# A minibinder against the strands and loops of a glyoxalase

A phenylalanine lay at the heart of the site on this Desulfarculaceae glyoxalase, with glutamates to one side and a strip of hydrophobic side chains to the other. An 86-residue minibinder faced it with helix 3, helix 4 and the loop between them.

Target: MELKLDHVHLRCQDLEAAVSYYQKMLGGEVVARIEARGMPLVRMKVGDVFLAFSPQRDDEPEPQSGLHWGTYELGFWVDDVQRAYEELKAKGAEFVIEPMELRPGVWAAFFLAPDGVKIEILHRD

Starting binder: DREQAERIATLVRDEAAAIRPDSSAAEIRAGAEDVLRQADRIATTPRMRRKVELLRLQYYIMLNKDVSPASMARINLWVAEQIVRN

Folding the sequences together gives this model.
Amino acid sequence: MELKLDHVHLRCQDLEAAVSYYQKMLGGEVVARIEARGMPLVRMKVGDVFLAFSPQRDDEPEPQSGLHWGTYELGFWVDDVQRAYEELKAKGAEFVIEPMELRPGVWAAFFLAPDGVKIEILHRD
Amino acid sequence: DREQAERIATLVRDEAAAIRPDSSAAEIRAGAEDVLRQADRIATTPRMRRKVELLRLQYYIMLNKDVSPASMARINLWVAEQIVRN
């Protein structure tokens, strides 16, 4: 079996706000804007993966926030957690855990993105 | 708000100090949950309730990661400092 993670799909209360956030914070590059049955879908490249964004439908519940089962966070490998933290914080990212050594040789920090998404930046020596 | 923040920070610091190199994950979790119960009773203003919700998020993020007991103690001491600073 040959497979690669292609994308993660994010459901957004405010589509353009979420797209702009990931462009600003993570350097995302919009690669497609598709319309299906009158509903927009945005595809963005962030590093080696794609994110897909689609807007909340009128009949969908509010996003759950905090701790929940299933996909717990999005984790991104970075060269230097402290440097990435400083860049992201300067751009307005709201960190809930600043750079910390979780265990010997493993560094991480965590911030909150739109729609209840938790983002981890990490480095393993 | 200052008095509540200091009381909650003391709870967090005391629980961090109780973490030993041989503490089990269950013991660390129980200690964190006890702090959250007490913090919920202490916080009576919207600002303090928001600090307790941040504390809850911070605790559970770390409890669900592979974090050494020593690092957990250090992280929790940092968390206590943020409670009184902000």

All structures and binding changes described here were predicted by a computational model, not observed. Each round edited the working design, the best so far, and was compared with it. Residues belong to the binder unless assigned to the target.

## The hydrophobic strip and its borders

Round 1 introduced p.Leu57Val/p.Met62Glu into helix 3, where Leu57 rested against target Val96 and Met62 against target Ile97. Computed binding went down sharply, and the model could not place the binder reliably. Shortening one side chain and charging the other probably spoiled the hydrophobic fit.

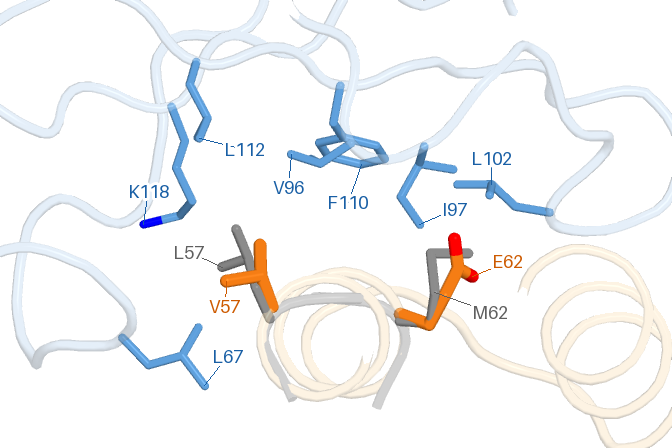
The p.Leu57Val/p.Met62Glu variant laid onto the earlier pose near target Val96 and Ile97, with old side chains gray, new ones orange and target residues blue. Only one of the repeated predictions is pictured each time, with dashes for its possible hydrogen bonds; the discussion ignores those that don't recur across predictions.

In round 2 came p.Asp66Pro/p.Trp78Arg. Loop residue Asp66 formed a salt bridge with target Arg103, while Trp78 in helix 4 covered target Ile97, Glu98 and Met100. The pair was predicted to be harmful. Pro66 kept a backbone hydrogen bond to that arginine but no salt bridge, and Arg78 bonded to the target's Pro99 backbone. Asn64 also lost its hydrogen bond to target Tyr72. Which change mattered was unclear.

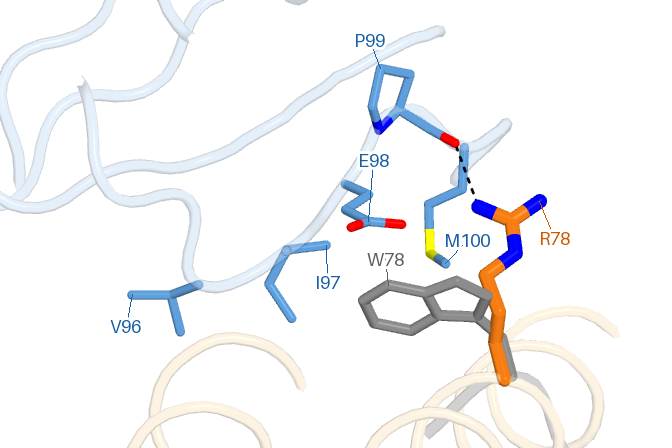
The p.Trp78Arg edit beside target Ile97, Glu98, Pro99 and Met100.

Round 3 tried p.Ile61Met/p.Val67Leu. Ile61 in helix 3 touched target Phe110 and Lys118, and Val67 in the loop touched target Leu102. A large predicted loss followed, with no dependable pose. Both replacements were hydrophobic but longer, suggesting that shape mattered as well as polarity.

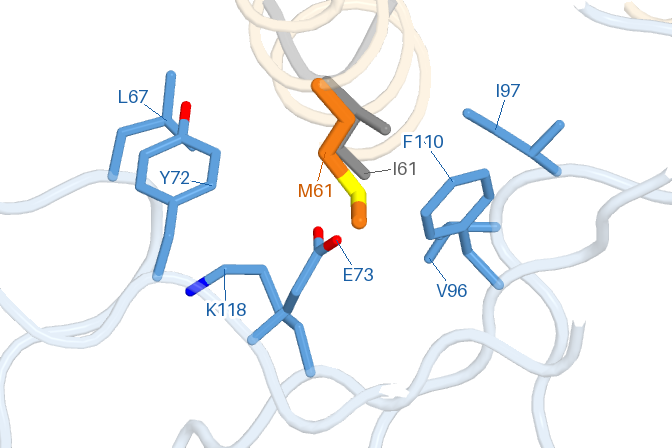
The p.Ile61Met edit near target Phe110 and Lys118.

Round 4, p.Ile75Pro/p.Trp78Glu, altered the helix 4 residues that shared target Met100. By the model, this variant was far less likely to bind, and its position was uncertain. Proline may have disrupted the helix, while glutamate may have been repelled by target Glu98.

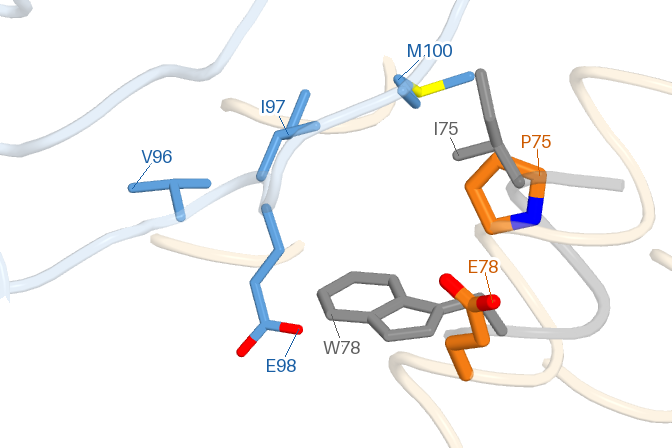
The p.Ile75Pro/p.Trp78Glu edits near target Ile97, Glu98 and Met100.

For round 5, p.Gln58Glu/p.Asn64Leu replaced helix 3 residues that hydrogen-bonded to the target's Val96 backbone and Tyr72, respectively. The edits were predicted to be severely damaging, and no convincing complex emerged. One possible cause was that glutamate, unlike glutamine, normally cannot donate a hydrogen bond to a backbone carbonyl.

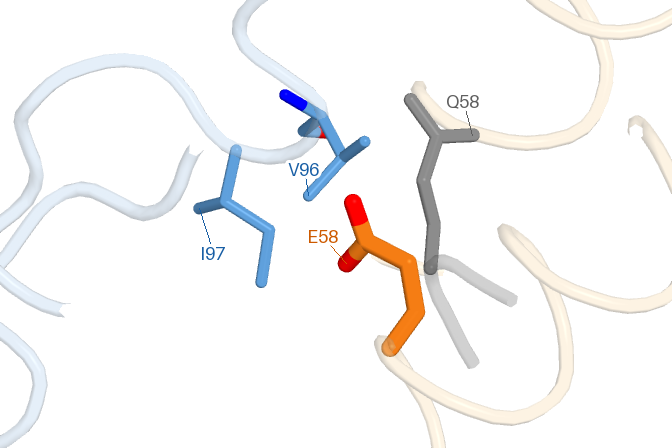
The p.Gln58Glu edit beside target Val96 and Ile97.

Round 6 made p.Tyr60Phe/p.Ser68Met. Tyr60 in helix 3 leaned on target Leu67, and loop residue Ser68 paired backbone to backbone with target Leu102. Computed binding went far down, again without a trustworthy pose. Methionine might have crowded that close approach, though the missing tyrosine hydroxyl could also have mattered. The starting binder remained the working design.

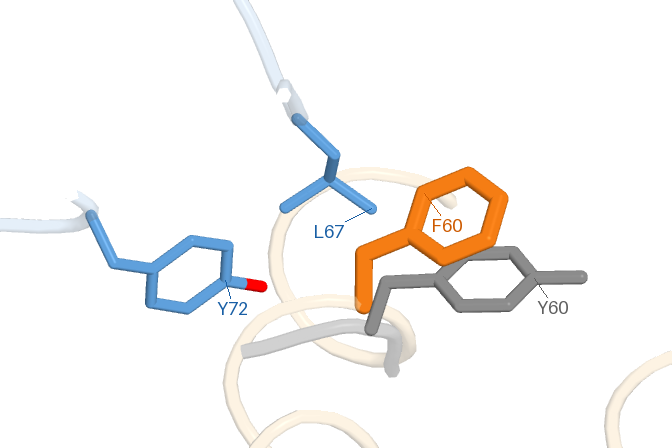
The p.Tyr60Phe edit near target Leu67 and Tyr72, with the variant laid onto the earlier pose.

## The connecting loop and its flanking helices

Round 7 combined p.Asp66Pro/p.Ile75Phe, changing the salt-bridge partner of target Arg103 and a neighbour of target Met100. The result was a predicted gain, and both edits entered the working design. Pro66 lay against the target's arginine and kept the backbone hydrogen bond, while Phe75 spanned target Ile97 and Met100. Tyr60 newly touched target Tyr72, and Ile61 reached target Ile97. Broader hydrophobic coverage and a stiffer loop plausibly helped, although neither edit was tested alone.

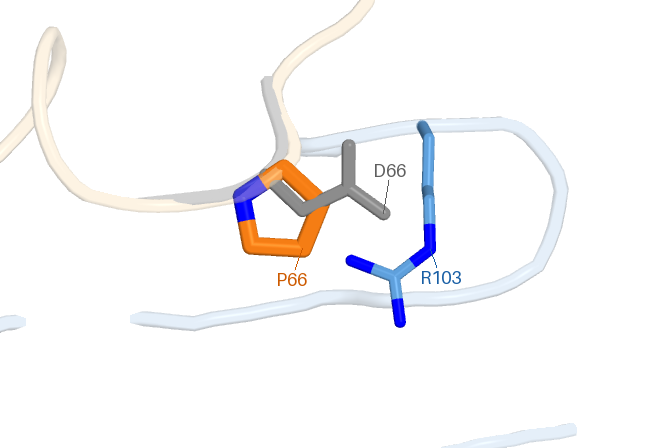
The p.Asp66Pro edit beside target Arg103.

Round 8 applied p.Pro66Asn/p.Val67Ile to the loop residues facing target Arg103 and Leu102. These edits were predicted to be harmless but no improvement, and were not kept. Both positions retained their contacts. A backbone bond at 66 apparently did not require proline, and isoleucine preserved valine's branching near the backbone.

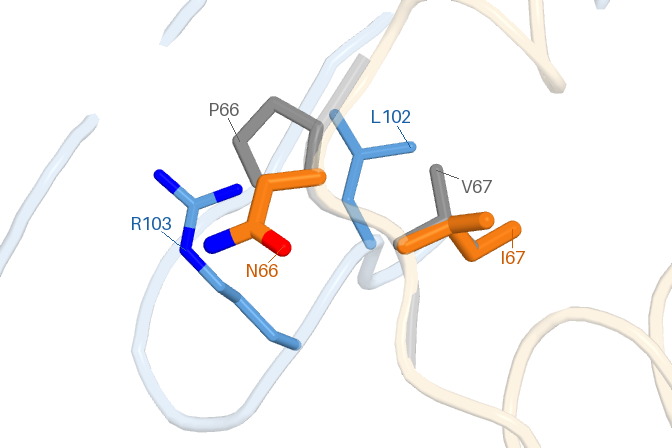
The p.Pro66Asn/p.Val67Ile edits beside target Leu102 and Arg103.

Round 9 brought p.Met62Ile/p.Ser71Asp. Met62 by now touched target Ile97, Met100 and Leu102, and Ser71 in helix 4 hydrogen-bonded to the backbone of target Glu101 and Leu102. The predicted loss was large. The binder shifted, Ile62 only grazed target Leu102, and Asp71 lay against target Arg103 without the serine's bonds. Ser68 lost its backbone pairing too. Reduced reach at 62 and the loss of a donor at 71 were both plausible causes.

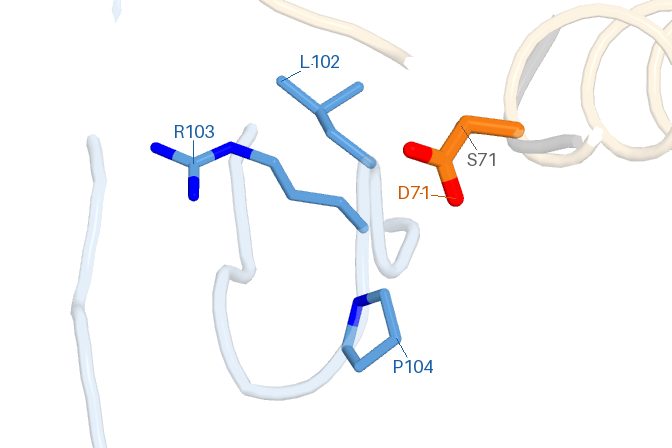
The p.Ser71Asp edit near target Leu102, Arg103 and Pro104, with the old binder laid onto the new pose.

In round 10, p.Asn64Val/p.Trp78Arg replaced an asparagine that no longer had a steady partner and a tryptophan lying over target Ile97 and Glu98. Computed binding went up, and both edits were carried forward. Val64 took over from Tyr60 in resting against target Tyr72, and Arg78 hydrogen-bonded to the backbone of target Glu98 and Pro99. The same arginine had accompanied a predicted loss in round 2. Perhaps Phe75 now made the tryptophan's hydrophobic cover dispensable, or perhaps Val64 supplied the gain.

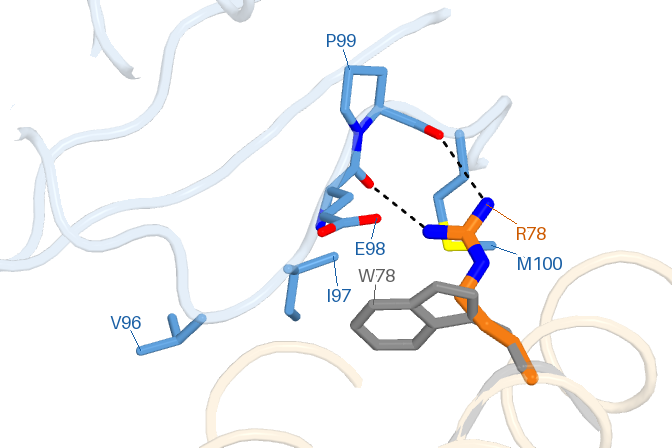
The p.Trp78Arg edit beside target Glu98 and Pro99.

## The acidic patch and the periphery

Round 11 tested p.Gln58Val/p.Lys65Arg. Gln58 bonded to the target's Val96 backbone, while loop residue Lys65 lay on target Phe110 and formed salt bridges with target Glu73 and Glu120. The variant was much less likely to bind, by the model. Arg65 kept the lysine's contacts, but Val58 offered only nonpolar contact with target Val96 and Ile97. Tyr60 lost a backbone bond to target Tyr72, and Val67 left target Leu102. The missing donor at 58 or the bulkier charged group at 65 could have been responsible.

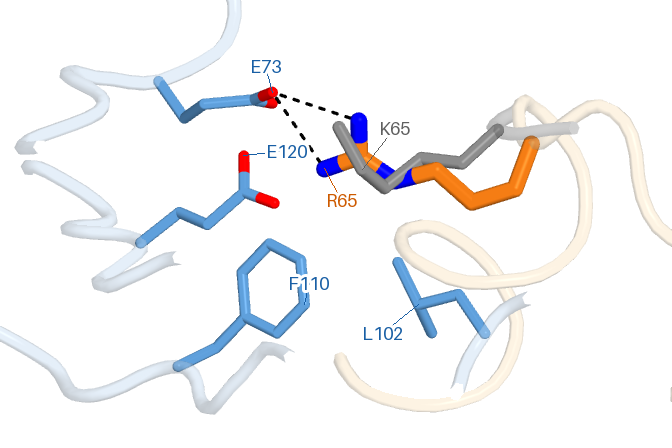
The p.Lys65Arg edit among target Glu73, Phe110 and Glu120.

Round 12, p.Ala25Pro/p.Gln58Arg, changed a helix 2 residue with no steady target contact and the glutamine bonded to target Val96. The pair was predicted to be tolerated, leaving the working design unchanged. Pro25 made no lasting contact, and Arg58 preserved the hydrogen bond, consistent with a need for a donor there.

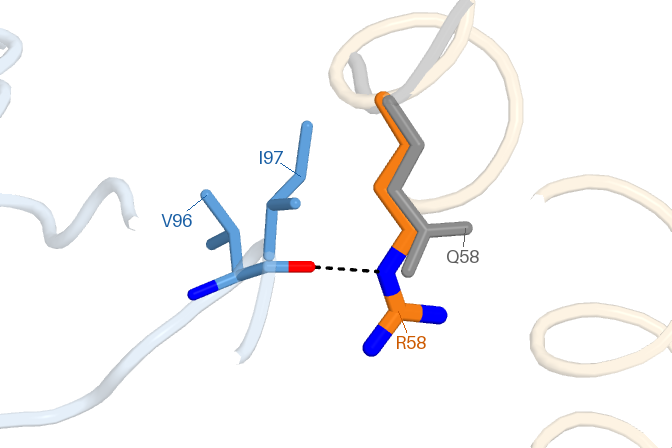
The p.Gln58Arg edit beside target Val96 and Ile97.

With p.Val64Asn/p.Lys65Asn, round 13 altered the contact with target Tyr72 and the lysine between the target's glutamates. Computed binding went down steeply. Both asparagines scarcely reached the former partners. Because earlier designs had accommodated Asn64, the likelier cause was Asn65, too short and uncharged to replace lysine.

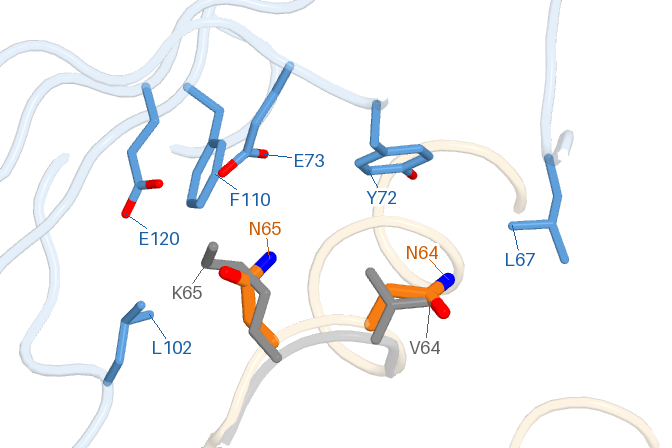
The p.Val64Asn/p.Lys65Asn edits near target Tyr72, Glu73, Phe110 and Glu120.

Round 14 made p.Ser23Thr/p.Val79Leu, at a loop position and a helix 4 position that lacked persistent target contacts. Computed binding stayed about level, and the edits were dropped. Neither new side chain engaged the target, which probably explained the indifference.

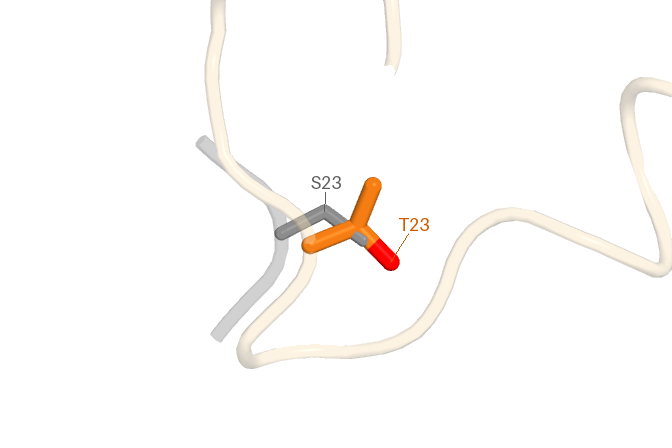
The p.Ser23Thr edit, with no target residue close enough to be drawn.

In round 15, p.Asp34Glu/p.Val64Asp changed a helix 2 residue without a steady partner and the valine against target Tyr72. This gave a predicted loss. Glu34 remained uninvolved. Asp64 hydrogen-bonded to the target's tyrosine, but Tyr60 lost its backbone bond to it. The new bond perhaps failed to repay the lost packing and the cost of a negative charge near target Glu73.

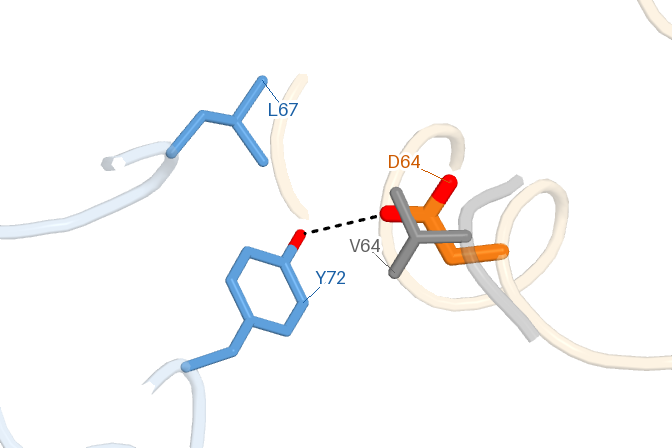
The p.Val64Asp edit beside target Leu67 and Tyr72.

## Around the target's Leu102 and the backbone edge

Round 16 introduced p.Lys65Tyr/p.Arg78Met, replacing the salt-bridging lysine and the arginine bonded to the target's Glu98 and Pro99 backbone. The edits were predicted to be very harmful. Tyr65 hydrogen-bonded to target Glu73 and Glu120 and touched target Leu102 and Phe110, while Met78 hardly met the target. Leu57, Tyr60 and Val64 also lost contacts. Neutral side chains seemed poor substitutes on this acidic surface.

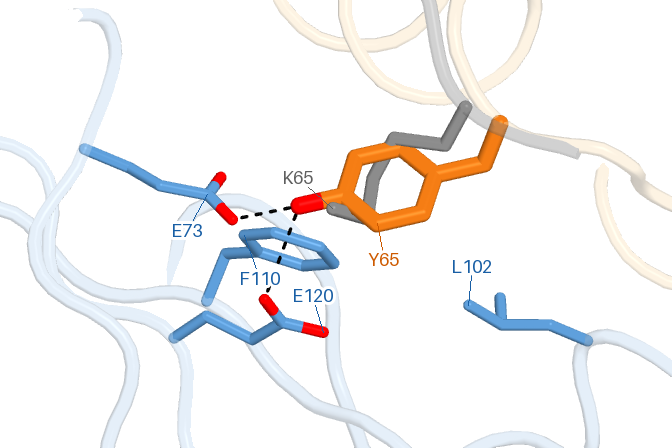
The p.Lys65Tyr edit among target Glu73, Leu102, Phe110 and Glu120.

Round 17 paired p.Met62Phe/p.Lys65Tyr, at the methionine spanning target Ile97, Met100 and Leu102 and at the same lysine. Another large predicted loss resulted. Phe62 kept the methionine's partners, whereas Tyr65 hydrogen-bonded to target Glu120 without salt bridges, and Tyr60 again lost its backbone bond. The shared edit pointed to tyrosine at 65, without clearing Phe62.

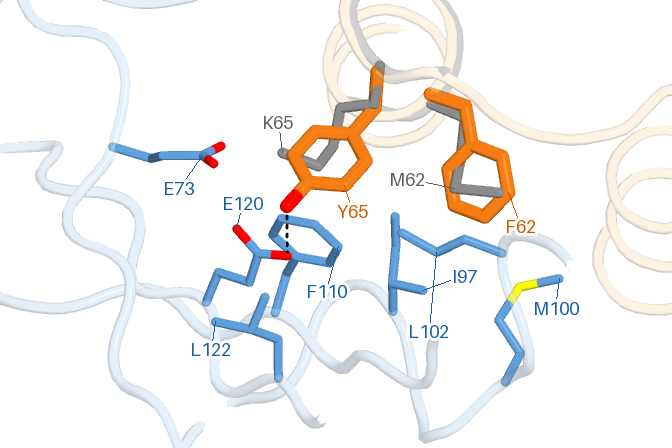
The p.Met62Phe/p.Lys65Tyr edits near target Glu73, Met100, Leu102 and Glu120.

Round 18, p.Ser71Asn/p.Arg78Phe, replaced the helix 4 residues that hydrogen-bonded to the target's backbone between Glu98 and Leu102. By the model, binding became far less likely. Asn71 kept the bond to target Glu101 but not to Leu102, and Phe78 found no steady partner. Loosened anchoring along this edge was the probable reason.

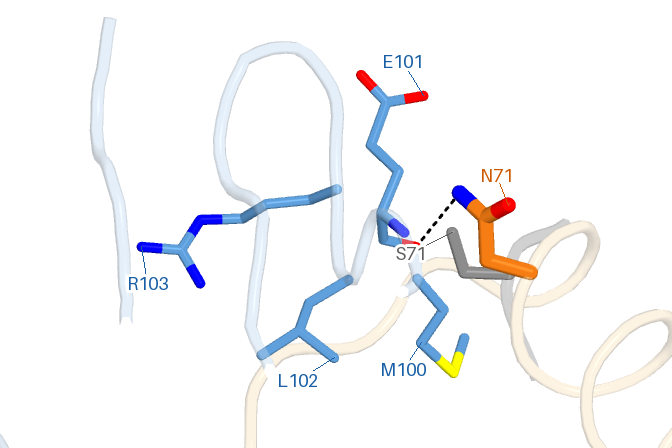
The p.Ser71Asn edit beside target Glu101 and Leu102.

Round 19 tried p.Gln58Phe/p.Val67Leu, at the residues meeting the target's Val96 backbone and Leu102. These edits were predicted to be strongly damaging. Phe58 lay against target Ile97 without a hydrogen bond, and Leu67 only brushed target Leu102. Met62 lost target Met100 and Leu102, while Arg50 gained a salt bridge with target Glu94. The result echoed earlier rounds with no donor at 58 or with leucine at 67, so either edit could have contributed.

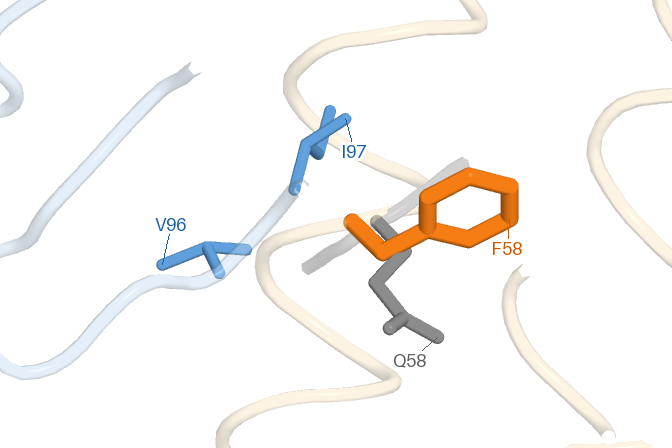
The p.Gln58Phe edit beside target Val96 and Ile97.

## The interface as a whole

The best design overall came from round 10 and carried p.Asn64Val/p.Asp66Pro/p.Ile75Phe/p.Trp78Arg. Its computed binding was far above that of the starting binder, and its interface was modelled with confidence.

Final binder: DREQAERIATLVRDEAAAIRPDSSAAEIRAGAEDVLRQADRIATTPRMRRKVELLRLQYYIMLVKPVSPASMARFNLRVAEQIVRN

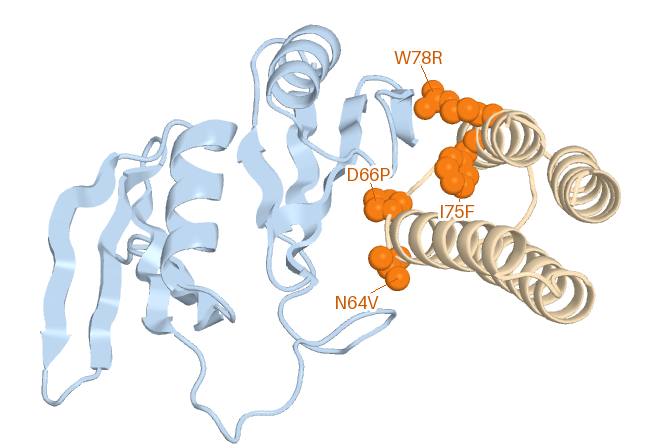
The final complex, with the target pale blue, the binder pale orange and the side chains that differ from the start as orange spheres.

Because edits came in pairs, the preferences at single positions were inferences. The predictions favored hydrophobic cover from Leu54, Leu57, Ile61, Met62 and Phe75 over target Val96, Ile97, Met100, Leu102 and Phe110, with Tyr60 against target Leu67 and Val64 against target Tyr72. Position 67 suited valine or isoleucine. At 65 they favored lysine, whose chain crossed target Phe110 and whose charge met target Glu73 and Glu120.

They also favored hydrogen bonds to the target's exposed backbone, from glutamine or arginine at 58, serine at 68 and 71, and arginine at 78 in the company of Val64 and Phe75. Proline or asparagine could serve at 66, beside target Arg103.

The choices to avoid, by the same predictions, were acidic residues at 58, 62, 64, 71 or 78, hydrophobic residues at 58, leucine at 67, proline at 75 within helix 4, and any of the tested replacements for Lys65.